# Designing a minibinder against a Saccharibacteria response regulator

The target is a response regulator transcription factor from unclassified Candidatus Saccharibacteria; the sequence used here may be just one domain of the protein.

Target sequence: MRISIIEDDQLISQMYRMKLESEGYDVDIADNGMNGIEMVTQTKPDLIILDYSLPDIDGSAVLREVRRNGSAKTTPVIVLTNMDSEEVAKELSKWNIYDYIVKVDLTPREVIARIKQALADHAKTTDKH

The starting binder, a miniprotein of 63 residues: QPRRLEEVFTPEEAEQIKAEAREYAAENGNYLPFMLALARRPGGLENLQAIVEIIDQLDAEAQ

Predicted starting complex, target first:
């Protein structure tokens, strides 16, 4: 399975890459929103980890674009961000996110568990009608 | 070039870091802000593998 990380903080993105690769996932990283959109279009990931705070555009703009252009129309998105805002979480939920995680609220292990659960839940929704 | 835990910290330093991380977590709910502050010190990316190894040890002990 392939996971996209859209995150400008290299310590965070490399830490999650290390942990996810040790679990057997293929990982791609973009350090800004526009490159993140291109990366999702090219790699068609099974899950997207998305920061709201990016240097060029915010995560809501990234999410809207990948949903609207069809590159990730139903792909599970976990927002992982320092932005602790219920208003932002509600805004992003309109575009079908699996979870909104404030970075300091969960340990890396707990975030990995959420990723695994999101992939499992998504497989159920695409299985049968 | 990522450095392993043994290349960055003595065993005594690693145990002290874990003890401080546990104290931080007991007061704040999560060790991660403490561990990331260590990673942001000079040598950040070079030390990141060592810090992730300590995080893995903390997670294993919490089970």
């Amino acid at each position: 399975m392939r996971i996209s990380i859209i995150e400008d903080d290299q310590l965070i993105s490399q830490m999650y890459r290390m942990k996810l690769e040790s679990e057997g996932y293929d990982v791609d990283i973009a350090d800004n929103g526009m490159n993140g959109i291109e990366m999702v279009t090219q790699t068609k990931p099974d899950l997207i980890i998305l920061d709201y705070s990016l240097p060029d555009i915010d995560g809501s703009a990234v999410l809207r674009e990948v949903r609207r252009n069809g590159s990730a129309k139903t792909t599970p998105v976990i927002v992982l961000t320092n932005m602790d805002s219920e208003e932002v979480a509600k805004e992003l939920s309109k575009w079908n996110i699996y979870d909104y995680i404030v970075k300091v609220d969960l340990t890396p292990r707990e975030v990995i568990a959420r990723i695994k659960q999101a992939l499992a839940d998504h497989a159920k929704t695409t299985d049968k009608h | 070039q990522p450095r392993r835990l043994e290349e960055v910290f003595t065993p005594e330093e690693a145990e002290q870091i874990k003890a401080e991380a546990r104290e931080y977590a007991a007061e704040n709910g999560n060790y991660l802000p403490f561990m990331l502050a260590l990673a942001r010190r000079p040598g950040g990316l070079e030390n990141l593998q060592a810090i992730v190894e300590i995080i893995d040890q903390l997670d294993a002990e919490a089970q």

The site spans two stretches of the target. One runs from Asp9 into a helix bearing nonpolar Leu11, Ile12, Met15 and Met18 alongside polar Gln10, Gln14 and Lys19. The other, Lys103 to Arg109, includes a short loop at Leu106 and Thr107.

Nothing here is measured by experiment: all structures and binding effects are computational predictions. Each variant is built from, and compared with, the parent, meaning the top-ranked design at that point.

## Helix 3 and the start of helix 2

We begin in the binder's helix 3, with methionine in place of Leu48 and glutamate in place of Asp59. Leu48 lies against target Gln14, Met15 and Met18, and Asp59 against target Arg109. Computed binding goes up, and this variant becomes the parent.

Met48 keeps the target methionines but leaves Gln14, and binder Ala39 loses target Leu11. Glu59 adds a salt bridge to target Lys19 and hydrogen bonds with Arg109 involving the backbone of each partner. Flexible methionine and a longer acid may both fit better, although this pair cannot divide the credit.

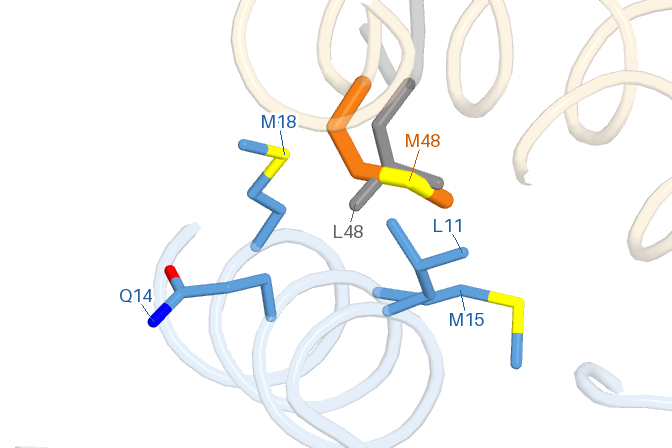
Methionine in place of binder Leu48 near target Leu11, Gln14, Met15 and Met18, with the old side chain gray, the new one orange and target residues blue. Each close-up shows one of several predicted models, with close polar atoms joined by dashes; only those that persist from model to model count as bonds in the text.

In helix 2, leucine goes in place of Tyr31, whose ring rests on target Thr107 and Pro108. Predicted binding is far weaker, and the parent stays. The binder can no longer be placed reliably, so there are no new contacts to read. Aromatic rings often stack well on proline, and branched leucine probably cannot supply that flat face.

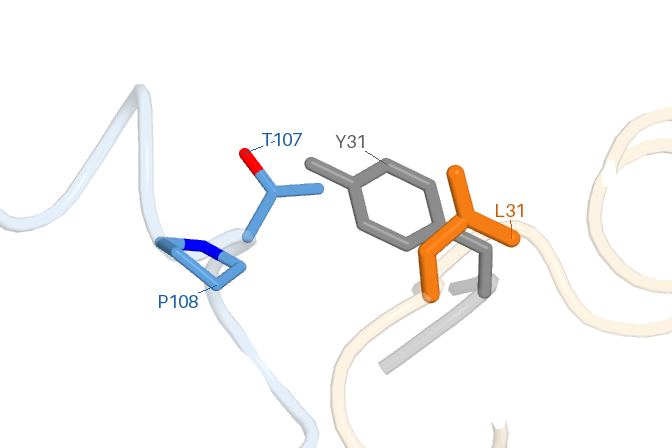
Leucine in place of binder Tyr31, beside target Thr107 and Pro108.

Next come arginine in place of Pro2, which has no lasting contact with the target, and leucine in place of Met48, which touches target Met15 and Met18. The variant ranks about the same and is not adopted. Arg2 also stays clear of the target, while Leu48 meets Leu11, Gln14 and Met18 but not Met15. Small shifts occur elsewhere, and gains and losses may simply cancel.

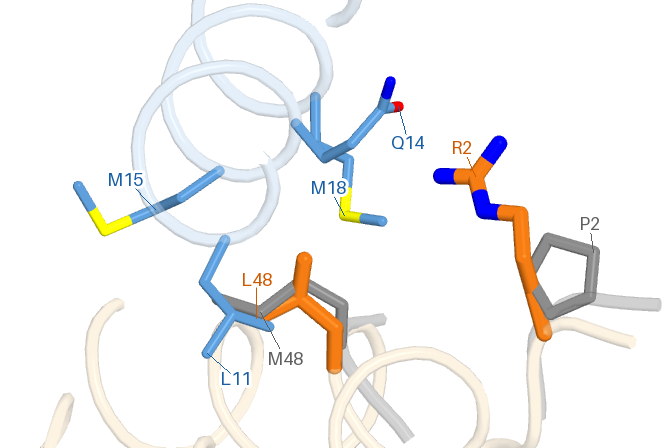
Leucine in place of binder Met48 and arginine in place of Pro2, with target Leu11, Gln14, Met15 and Met18.

## The loop before helix 2

Binder Asn30 hydrogen bonds to the backbone of target Val104 and Leu106 and touches Thr107; binder Pro33 just grazes Val104. With glutamine in place of Asn30 and valine in place of Pro33, computed binding goes down sharply, and the variant is dropped. No dependable model of the complex emerges. Glutamine's extra carbon may push its amide out of register with the target backbone, though losing proline could also disturb helix 2.

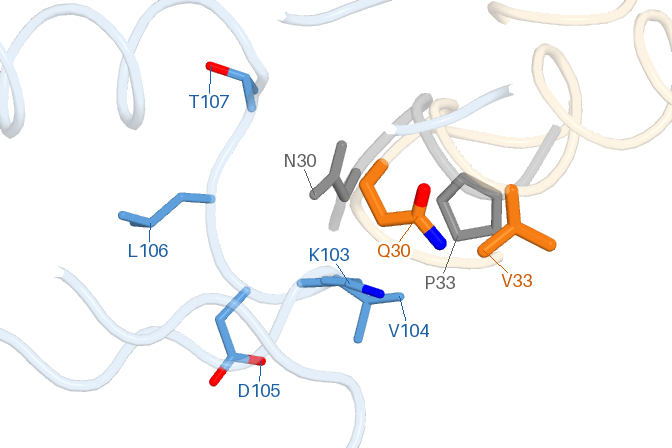
Glutamine in place of binder Asn30 and valine in place of Pro33, by target Lys103 to Thr107.

Another variant has serine in place of Asn30, the partner of that target backbone, and glutamate in place of Gln49, which brushes target Met18. It ranks far worse, leaving the parent unchanged. Again the binder's position is uncertain. Serine may be too short to bond as asparagine does, and a charge beside nonpolar Met18 could add to the cost.

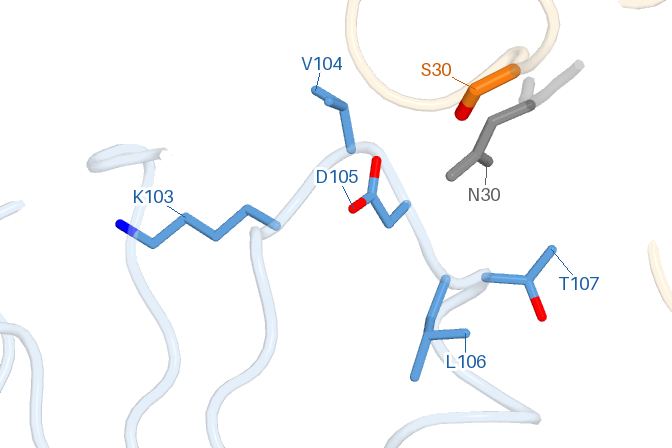
Serine in place of binder Asn30, near target Val104, Leu106 and Thr107.

## The chain ends and the Val104 to Arg109 stretch

Now arginine in place of Pro2 is paired with valine in place of Pro42, in helix 2. Neither proline holds a contact with the target. The combination is computed to be favorable and is carried forward. Arg2 only skims target Met18, and Val42 stays off the target, so the contacts do not explain the gain.

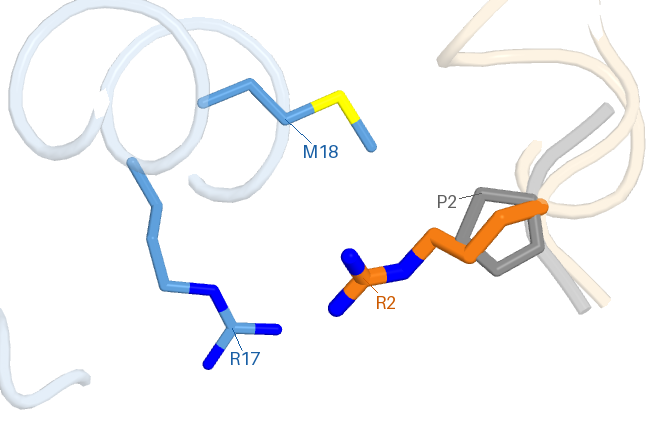
Arginine in place of binder Pro2, near target Arg17 and Met18.

Near the end of helix 3, methionine goes in place of Ala62, which does not engage the target. The replacement is predicted to strengthen binding and joins the parent. Met62 forms no persistent contact either; this replacement alone accounts for the gain, but the reason is unclear.

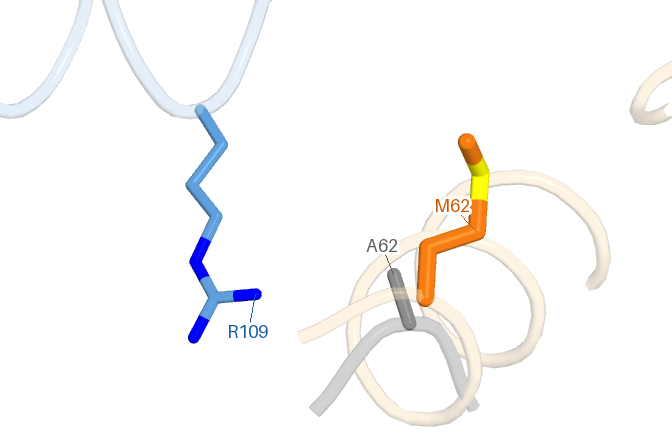
Methionine in place of binder Ala62, with target Arg109.

Consider valine in place of Asn30 together with leucine in place of Val52. Asn30 still bonds to the target loop's backbone, and Val52 sits against target Met15 and Met18. Predicted binding is much weaker, so neither replacement is kept. The modelled complex is too uncertain to inspect. A valine side chain cannot hydrogen bond, a likely liability at position 30, and the larger Leu52 might crowd the methionines.

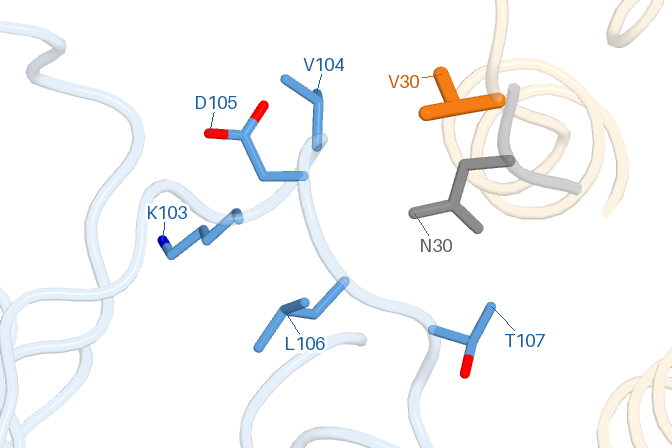
Valine in place of binder Asn30, by target Val104, Leu106 and Thr107.

The next variant is conservative: phenylalanine in place of Tyr31, against target Thr107 and Pro108, and aspartate in place of Glu59, which engages target Lys19 and Arg109. It ranks worse and is set aside.

Phe31 retains the ring's contacts, and binder Ile55 now reaches target Pro108. Asp59 keeps the Lys19 salt bridge and a hydrogen bond to the backbone of Arg109, but its own backbone no longer bonds to that arginine. Either this loss or the missing tyrosine hydroxyl could be responsible.

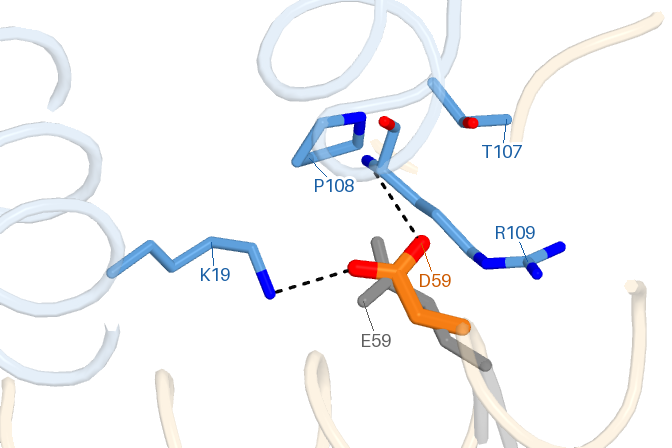
Aspartate in place of binder Glu59, with target Lys19, Pro108 and Arg109.

At the binder's two ends, phenylalanine goes in place of Arg2 and aspartate in place of Gln63. Arg2 lightly touches target Gln14 and Met18, and Gln63 is only marginally in contact with target Arg109. Computed binding goes up, giving a new parent.

Phe2 settles against Gln14 and Met18, and Asp63 forms a salt bridge with Arg109, although binder Ile55 loses target Met15. A ring suits methionine and an acid complements arginine, so either or both may contribute.

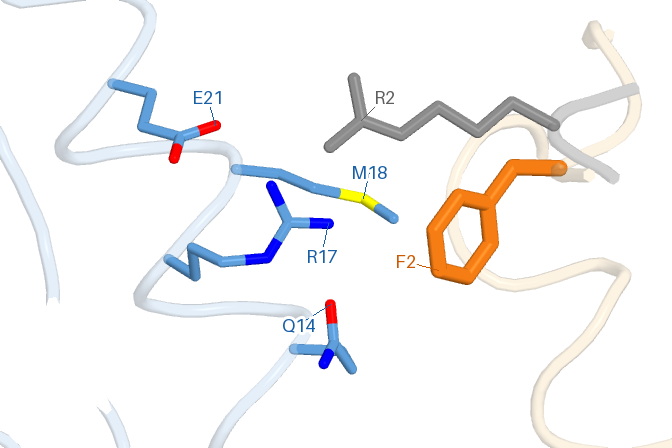
Phenylalanine in place of binder Arg2, near target Gln14, Arg17, Met18 and Glu21.

Then comes arginine in place of Phe2, which covers target Gln14 and Met18, along with serine in place of Asn30 at the target loop. The pair is computed to be strongly unfavorable and is discarded.

Arg2 makes no sustained contact, and binder Gln49 loses target Met18. Ser30 still touches target Thr107 and bonds to the Leu106 backbone, but not to Val104. This supports the idea that serine cannot span the loop as asparagine does, though losing the ring may share the blame.

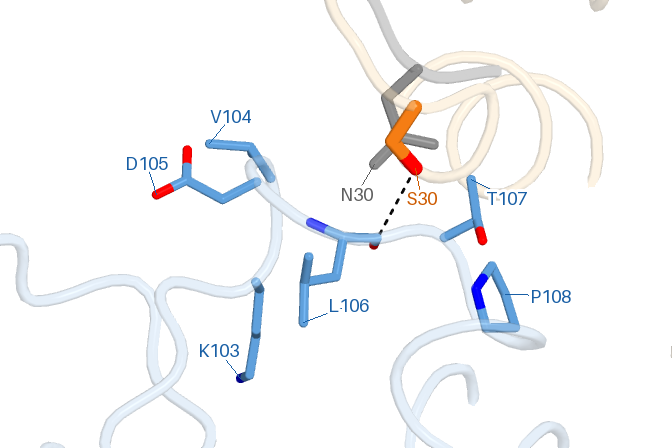
Serine in place of binder Asn30, beside target Val104, Leu106 and Thr107.

## The Gln10 to Lys19 helix and its surroundings

Tyrosine in place of Phe2 is combined with isoleucine in place of Gly44. Phe2 contacts target Gln14 and Met18, while Gly44, in a binder loop, scarcely reaches target Leu11. The variant ranks far worse, and the parent stands.

Tyr2 keeps Met18 but loses Gln14. Binder Ile44, Leu36 and Ala39 all lean on target Leu11, and binder Leu45 leaves target Gln10. More contact with Leu11 does not rescue the design. Perhaps the loop needs glycine's backbone freedom, or the added hydroxyl displaces the ring.

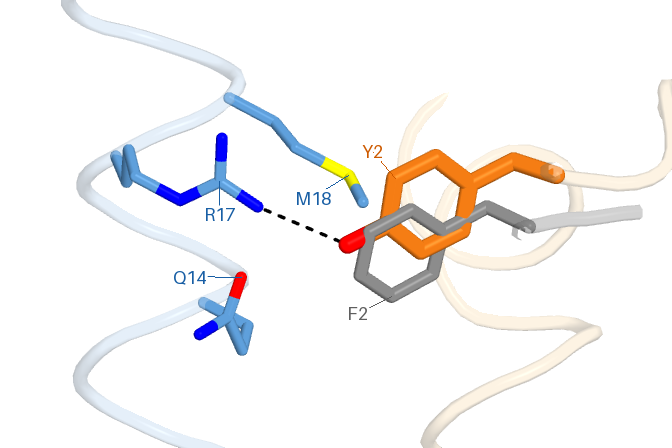
Tyrosine in place of binder Phe2, with target Gln14, Arg17 and Met18.

Leucine in place of Met48 is now tested alone. In this parent, Met48 nestles among target Leu11, Met15 and Met18. Predicted binding is weaker, so methionine remains. Leu48 touches the same residues and Gln14 too, so no lost contact explains the result. Unbranched methionine may fit this surface more closely, a preference that the accompanying Arg2 or the different parent could have masked earlier.

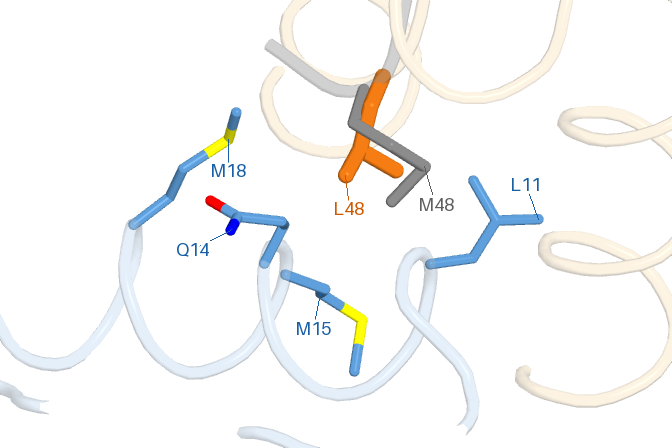
Leucine in place of binder Met48, among target Leu11, Gln14, Met15 and Met18.

Another variant puts alanine in place of Tyr31 and tryptophan in place of Glu59. Tyr31 lies over target Thr107 and Pro108, and Glu59 links target Lys19 and Arg109. Computed binding goes down steeply, and the variant is rejected. It yields no trustworthy binding arrangement. Alanine removes the ring, and tryptophan puts uncharged bulk by two basic residues; either could plausibly be enough.

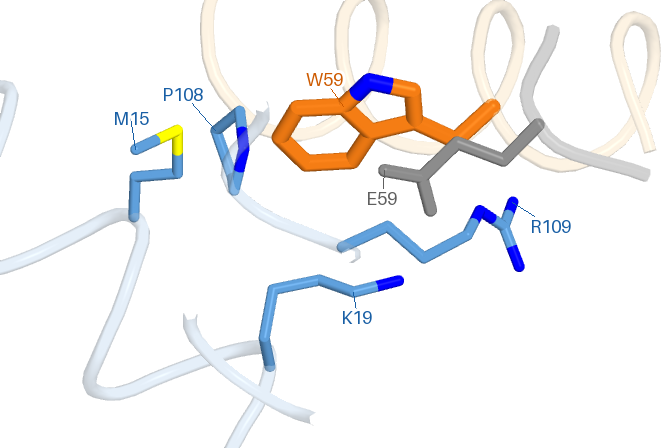
Tryptophan in place of binder Glu59, near target Met15, Lys19, Pro108 and Arg109.

In the loop before helix 3, tyrosine goes in place of Leu45, which touches target Gln10, Leu11 and Gln14. This is predicted to weaken binding and is not retained. Tyr45 contacts only Gln14, suggesting that the long, rigid ring cannot tuck in where leucine does.

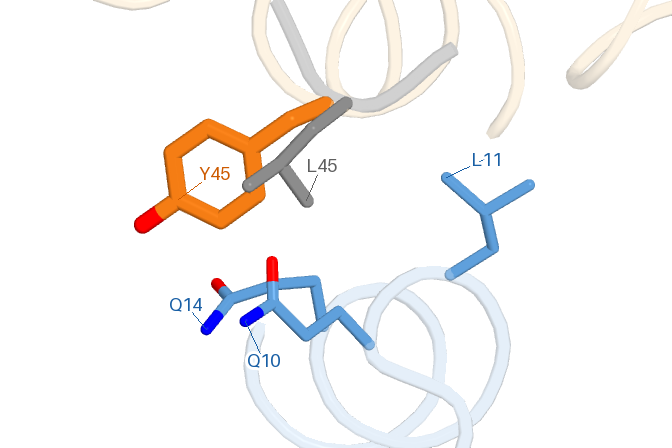
Tyrosine in place of binder Leu45, by target Gln10, Leu11 and Gln14.

Methionine in place of Leu36 accompanies asparagine in place of Met48. Leu36 rests on target Ile12, and Met48 on target Leu11, Met15 and Met18. Predicted binding is far weaker, and the parent is kept.

Met36 holds Ile12 and, like binder Ala39, picks up target Leu11. Asn48 touches Leu11 and hydrogen bonds to target Gln14 but abandons both methionines. The new bond probably cannot repay the lost nonpolar packing, although Met36 may also matter.

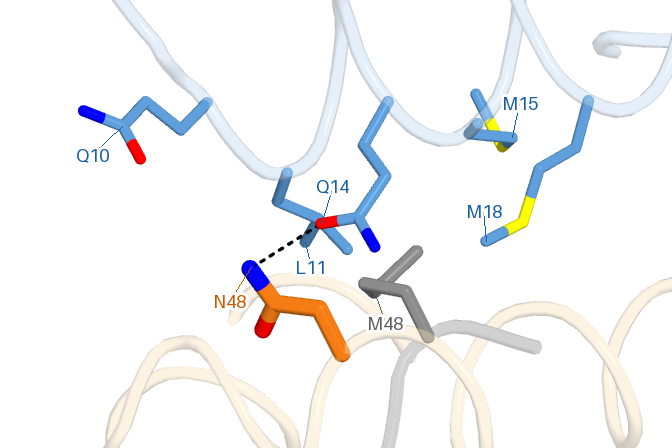
Asparagine in place of binder Met48, with target Leu11, Gln14, Met15 and Met18.

## The interface as a whole

The best design carries Phe2, Val42, Met48, Glu59, Met62 and Asp63. It ranks far better than the start, and its interface is predicted with confidence.

Final sequence: QFRRLEEVFTPEEAEQIKAEAREYAAENGNYLPFMLALARRVGGLENMQAIVEIIDQLEAEMD

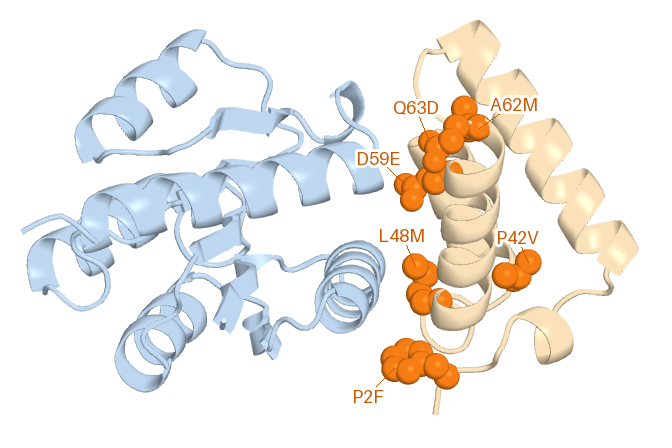
The final complex, with the target pale blue, the binder pale orange and side chains that differ from the start as orange spheres.

What does this target want? Along its Leu11, Ile12, Met15 and Met18, the predictions favor well-fitted nonpolar side chains: methionine at binder position 48, leucine at 45 and probably phenylalanine at 2, supported by the binder's Leu32, Leu36 and Val52.

At the target's Val104 to Pro108, they favor binder Asn30 for backbone hydrogen bonds and Tyr31 for its ring. Every variant replacing Asn30 ranks far worse, though each also carries another replacement.

Around the edges they favor complementary charge: binder Asp56 and Glu59 for target Lys19, Asp63 for target Arg109, and Arg40 for target Asp9. Binder Val42 and Met62 are retained without any contact to explain them.

The predictions argue against removing the binder's ring at 31 or putting tyrosine at 45. Less certainly, since these come from paired replacements, they discourage a polar residue at 48, bulk at 44 and loss of the acid at 59.